The target was a helix-turn-helix domain-containing protein from Neobacillus.

Target sequence: MYYGKYKMGEVIRRLRIEKQLTIEQVAEHCGVKNKYIIQLEEDLHSDIEFTLLWYIASIFDMKPHELFKEIDKGNEDFYRRMREERKKHLFTITEQRRRRKKLDLQKKITHNFKNKHNTHQLKIKNHF

Starting minibinder: DDLDDDDGGSPSSRALRRLFRAHHRQADREFRRAYREYRRILEDDDGDEDEEEEKARRIMRRMERLFLSQERFLDRLRR

Computed backbone of the complex, before any changes:
């Protein structure tokens, strides 16, 4: 169970639809049942044969490594997006901390002003 | 000296096809191991994301090399 990670099956499904192929056509070409392709596109198989991807590339009119590059490209896009989201999160936290420090500094300046005013008042009283 | 006395085609062509099939079976075993390892990395919730990405990329390159190796072999058969 992989939370929030890119699924290989989604790339295979996307390419199948782009090539205007049905699940039945892919399954027949690969020599497997329709359910097997359905499960493949949903990333339900924990073990996939090298030959299966070879046959899928064949009916997609792609070389096997080209199919694999499309799958790999989806993974790279996923990790890139994750890094971008982490940077946005860190930026937000950093901005919240900066705003907090600015507010604290303003409170400190206001407090120092009150202390100087009170000290001045006390000096006047003590001379009299 | 890998000439083959099997049926059909030239002896060297039959020998190369036999070697291709054997190489393909070995590539399949290696790919299935790599794919299982890849799945484990994606399913690990406790890992460092940058470390997971680097491991996943190494496995992807390993799997890609298996396909390229078999594609080159097939190209030799078609010549």
């Amino acid at each position: 169970m992989y939370y929030g990670k890119y699924k290989m099956g989604e790339v295979i499904r996307r390419l199948r639809i782009e090539k205007q192929l049905t699940i039945e056509q892919v399954a027949e070409h690969c020599g497997v049942k329709n359910k097997y392709i359905i499960q493949l596109e949903e990333d339900l198989h924990s073990d996939i044969e090298f030959t299966l991807l070879w046959y899928i590339a064949s009916i997609f009119d792609m070389k096997p490594h080209e199919l694999f590059k499309e799958i790999d490209k989806g993974n790279e896009d996923f990790y890139r997006r994750m890094r971008e989201e982490r940077k946005k999160h860190l930026f937000t936290i950093t901005e919240q901390r900066r705003r907090r420090k600015k507010l604290d500094l303003q409170k400190k300046i206001t407090h120092n002003f009150k202390n100087k005013h009170n000290t001045h008042q006390l000096k006047i009283k003590n001379h009299f | 000296d890998d000439l083959d006395d099997d049926d059909g085609g030239s002896p060297s062509s039959r020998a190369l096809r036999r070697l291709f099939r054997a190489h393909h079976r070995q590539a399949d075993r290696e790919f299935r191991r790599a794919y299982r390892e890849y799945r484990r990395i994606l399913e690990d919730d406790d890992g460092d994301e940058d470390e997971e990405e680097e491991k996943a990329r190494r496995i992807m390159r390993r799997m890609e090399r298996l396909f390229l190796s078999q594609e080159r072999f097939l190209d030799r058969l078609r010549r």

All structures and binding outcomes here were computed by a structure prediction model, and none was measured experimentally.

The first candidate carried Tyr35Gln, in the binder's first helix, and ranked higher than the starting design. The tyrosine had rested against target Met8, Ser46, Asp47 and Ile48, whereas glutamine hydrogen-bonded to the backbone of Ile48. The binder also shifted: its Tyr38 reached target Tyr6, and its Arg39 bonded to the target's Ser46 backbone and took over the salt bridge with Asp47 from binder Arg32. A slimmer polar side chain probably suited this target loop, although the repositioning may have contributed too. This candidate became the baseline.

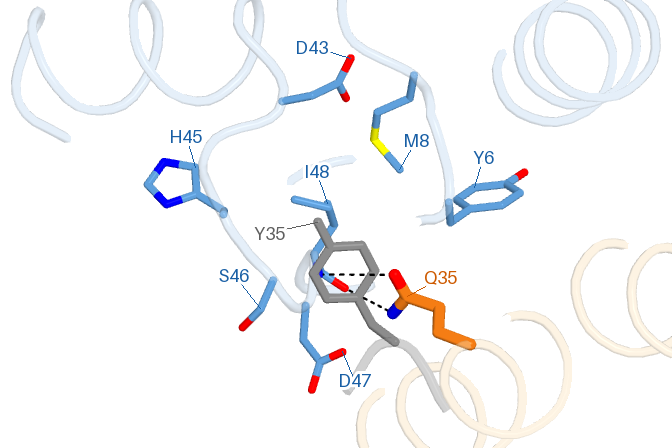
Binder Tyr35Gln, with the old side chain in gray, the new one in orange, and target residues including Met8, Ser46, Asp47 and Ile48 in blue. These views use one predicted model apiece and draw its polar contacts as dashes; the discussion ignores those that don't recur across predictions.

Glu64Ala, in the second helix, was predicted to impair binding. Glutamate had lain against target Phe68 and Lys69 and formed a salt bridge with the lysine. Alanine kept only the Phe68 contact, so losing the reach and charge needed for Lys69 was the likely cost. Glu64 stayed.

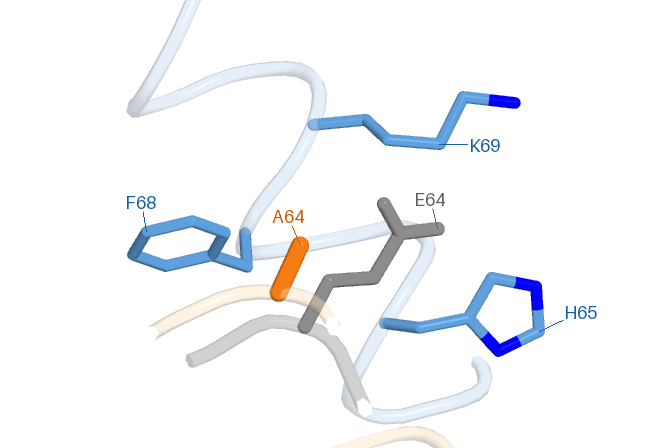
Binder Glu64Ala beside target His65, Phe68 and Lys69.

With Glu71Ile, further along that helix, the design ranked far lower. Isoleucine still touched target Trp54, Pro64 and His65, but it could not replace the glutamate's hydrogen bonds to the backbone and side chain of His65. Hydrophobic contact was apparently a poor substitute for those bonds, and the mutation was dropped.

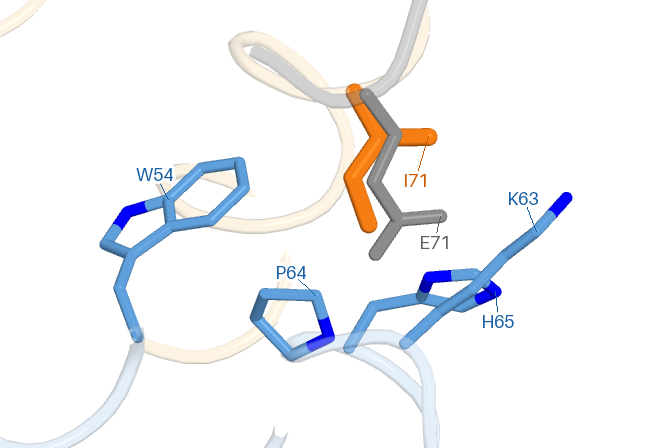
Binder Glu71Ile with target Trp54, Lys63, Pro64 and His65.

Met60Ala, also in the second helix, was predicted to improve binding. Methionine had pressed against target Tyr6, Phe68 and Asp72, which alanine only grazed. Meanwhile, binder Phe31 regained a contact with target Ile48, and binder Gln35 settled against target Asp47. Removing bulk may have let the first helix sit more snugly. The baseline now carried Tyr35Gln + Met60Ala.

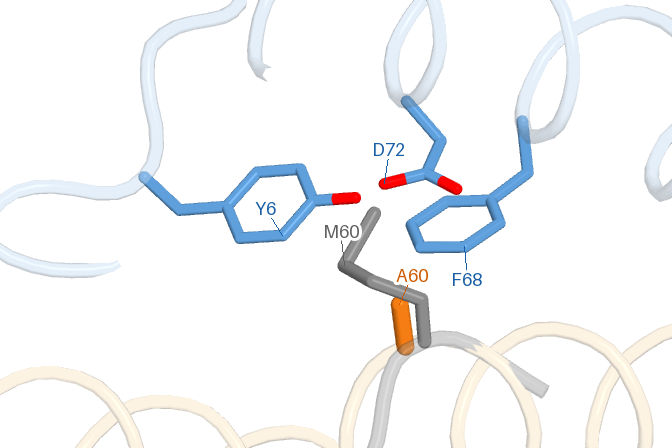
Binder Met60Ala facing target Tyr6, Phe68 and Asp72.

Leu68Ile left the ranking essentially unchanged. Both isomers leaned on target His65 from the second helix, suggesting that this contact was indifferent to where the side chain branched. The baseline kept leucine.

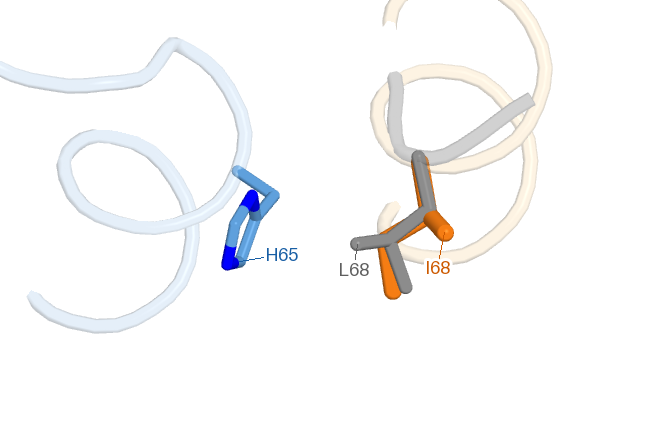
Binder Leu68Ile next to target His65.

Leu42Lys, late in the first helix, ranked about level with the baseline. Leucine's contacts with target Gly4 and Tyr79 gave way to a glancing approach to Tyr2. New contacts appeared elsewhere, including a salt bridge from binder Arg32 to target Glu49, and may have offset the loss. The mutation was not retained.

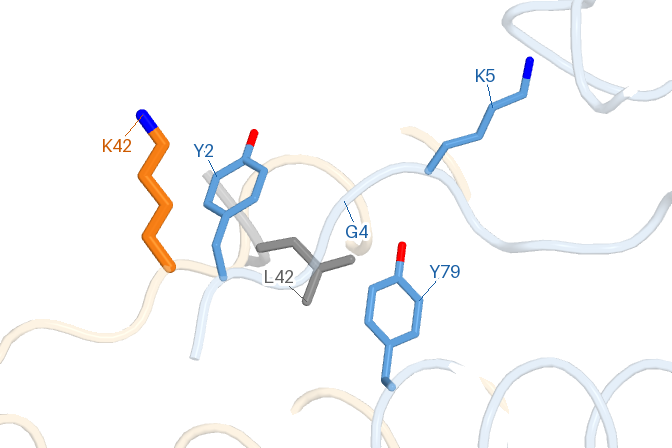
Binder Leu42Lys near target Tyr2, Gly4, Lys5 and Tyr79.

Phe31Tyr, in the middle of the first helix, was predicted to impair binding severely. Phenylalanine had nestled among target Ile48, Glu49, Phe50, Leu53 and Phe68. Tyrosine lost Ile48 and Glu49, and binder Gln35 also stopped packing against Ile48. This largely hydrophobic site probably had trouble accommodating a hydroxyl, which needs both room and a hydrogen-bond partner when buried.

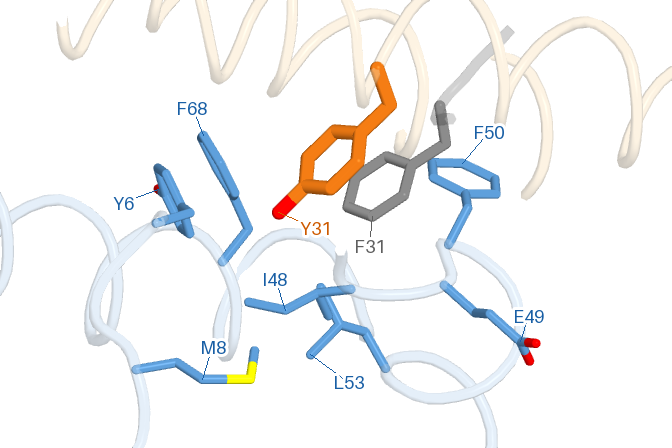
Binder Phe31Tyr among target Ile48, Glu49, Phe50, Leu53 and Phe68.

Phe31Leu also ranked far lower. Leucine reached only target Phe50 and Leu53, and the binder moved, losing the bond from its Arg39 to the target's Ser46 backbone. New salt bridges to target Arg83 and Arg86 did not make up for it. Together, the two substitutions suggested that the site needed phenylalanine's size and shape as well as its nonpolar character, and Phe31 remained.

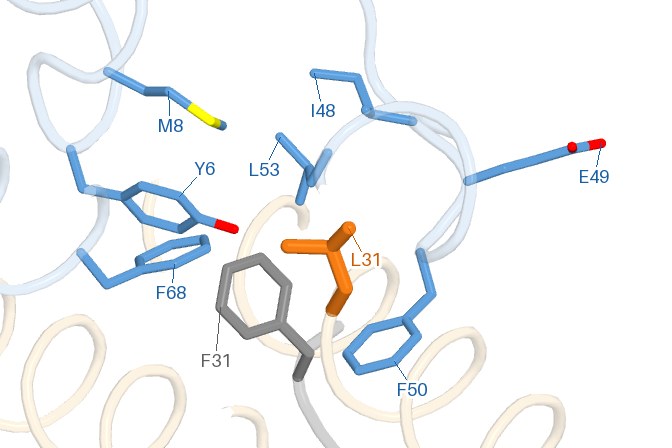
Binder Phe31Leu with target Ile48, Glu49, Phe50, Leu53 and Phe68.

Leu3Phe made no appreciable difference to the ranking. The position lay in a loop near the binder's N-terminus, where neither residue made lasting contact with the target, so the ring presumably had nothing to engage. It was not carried forward.

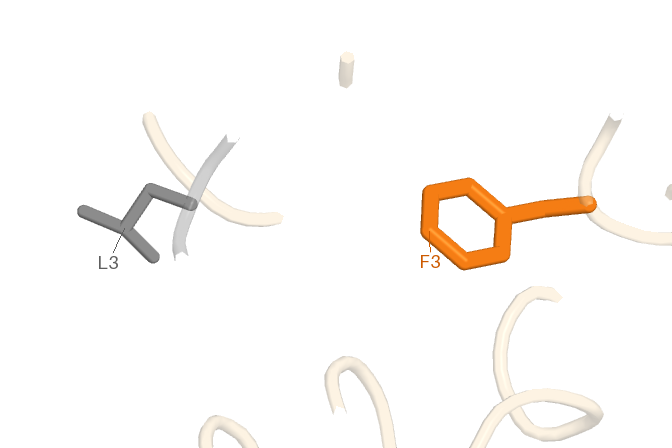
Binder Leu3Phe, with the old binder superimposed on the new pose and no target residue near enough to draw.

Gln35Glu ranked lower than the baseline. Glutamate still touched target Ile48, but lost the hydrogen bond to its backbone and brought a negative charge close to target Asp47. Binder Phe31 also slipped away from target Glu49 and Leu53. Glutamine's amide can donate a hydrogen bond and a carboxylate cannot, so both the missing donor and charge repulsion were plausible causes.

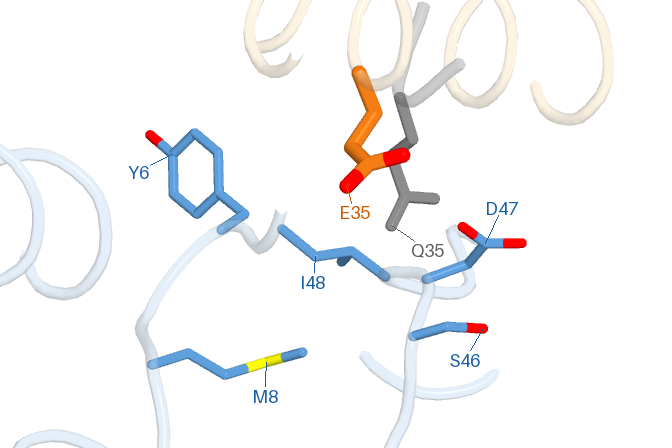
Binder Gln35Glu beside target Ser46, Asp47 and Ile48.

Gln35Ile was likewise predicted to impair binding. Isoleucine contacted target Tyr6 instead of Asp47 and Ile48, and its side chain could not form a hydrogen bond. Tyrosine, glutamate and isoleucine all lacked the bond to the Ile48 backbone, making it the simplest explanation for glutamine's advantage. Gln35 was kept.

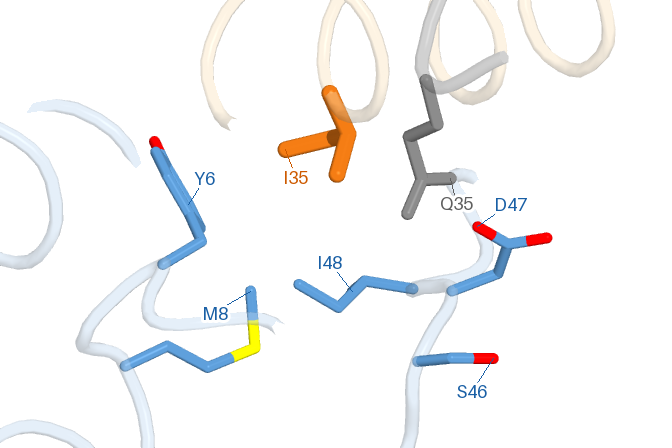
Binder Gln35Ile with target Tyr6, Asp47 and Ile48.

Arg39Gln, a helical turn further on, ranked about the same as the baseline and was set aside. Glutamine stayed against target Gly4 but gave up the Ser46 backbone bond and the Asp47 salt bridge. Either these mattered little, or gains elsewhere compensated, such as salt bridges from binder Arg32 to target Glu49 and from binder Glu49 to target Arg83.

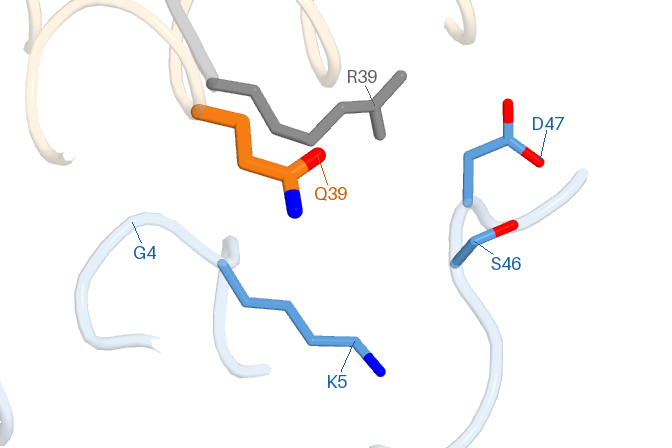
Binder Arg39Gln near target Gly4, Lys5, Ser46 and Asp47.

For Glu53Asp, early in the second helix, predicted binding hardly changed. Aspartate formed a salt bridge with target Arg83, which glutamate had only brushed. Charge pairs exposed to water often contribute little, which may have been the case here. The baseline retained Glu53.

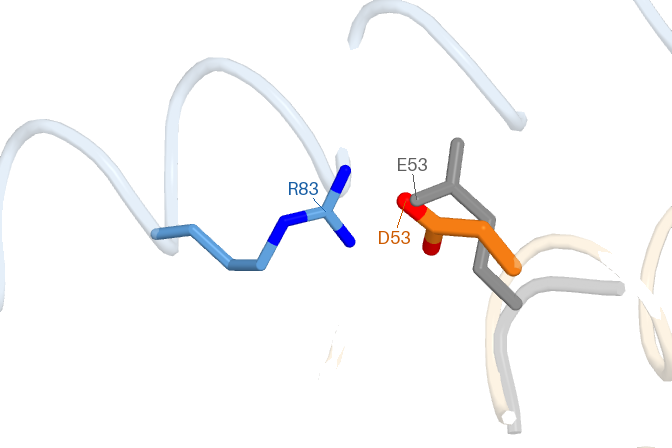
Binder Glu53Asp opposite target Arg83.

Leu42Val had a neutral effect on the ranking and was not adopted. The smaller valine preserved the contacts with target Gly4 and Tyr79. Since lysine had been tolerated without them, this position appeared to make few demands on its side chain.

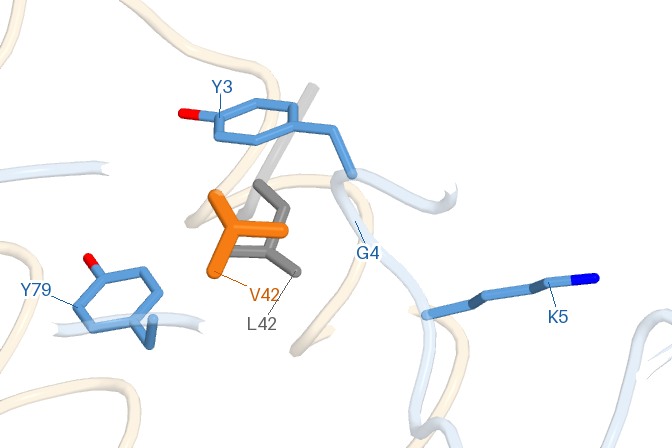
Binder Leu42Val with target Tyr3, Gly4, Lys5 and Tyr79.

Ala27Arg, in the first helix, ranked on a par with the baseline. Both residues touched target Phe50. Binder Asp28 gained hydrogen bonds to target Thr51, while binder Phe67 lost contact with target Trp54, perhaps an even trade. Alanine stayed in place.

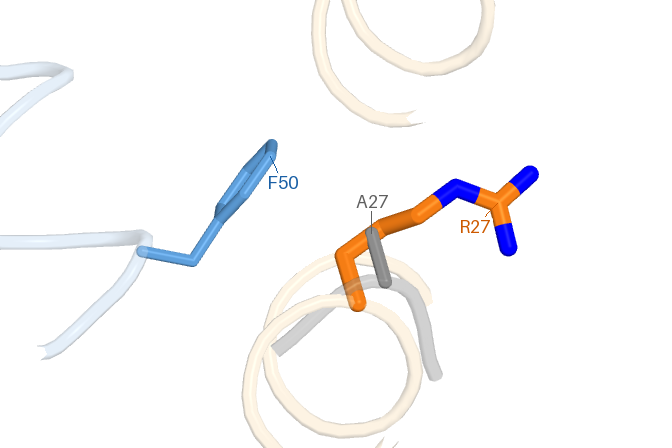
Binder Ala27Arg beside target Phe50.

Leu66Lys, in the second helix, ranked far lower and was rejected. Leucine and lysine each only skimmed target Phe50, so the local contacts did not explain the drop. Elsewhere, binder Tyr38 lost its hydrogen bond to target Asn75. The charge might have disturbed the binder's own helix packing, but that remained a guess.

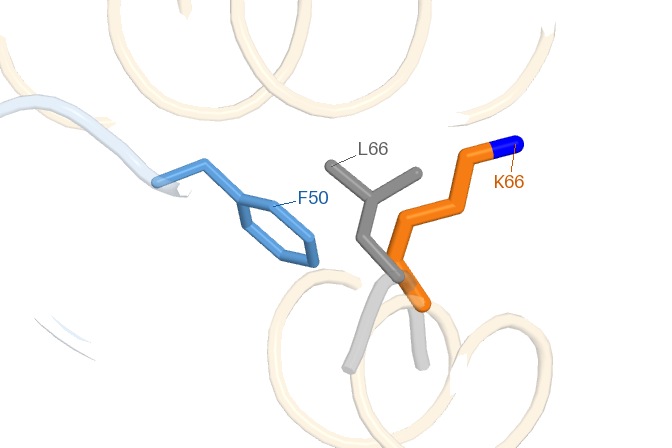
Binder Leu66Lys near target Phe50.

The best design overall was Tyr35Gln + Met60Ala, which ranked far higher than the start and had a confidently predicted interface.

Final sequence: DDLDDDDGGSPSSRALRRLFRAHHRQADREFRRAQREYRRILEDDDGDEDEEEEKARRIARRMERLFLSQERFLDRLRR

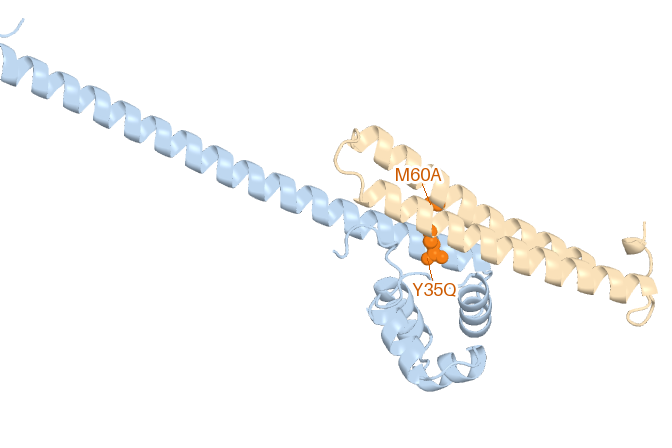
The whole final complex, with the target in pale blue, the binder in pale orange, and the Tyr35Gln + Met60Ala side chains as orange spheres.

For this target, the predictions favored an aromatic core flanked by hydrogen bonds to the target's backbone. Binder Phe31 and Phe67 both covered target Phe50, Leu53 and Phe68. Phenylalanine was strongly preferred at position 31, while position 67 was never varied. Around that core, the preferred binder residues were Gln35 for the target's Ile48 backbone, Glu71 for its His65 and Glu64 beside its Lys69, along with a small alanine at position 60 and leucine over lysine at 66.

The predictions argued against adding a hydroxyl or removing the ring at binder position 31, placing a negative charge at 35 beside target Asp47, and swapping the polar residues at 35, 64 or 71 for nonpolar ones. Binder positions 3, 27, 39, 42, 53 and 68 tolerated the mutations tried but gained nothing from them.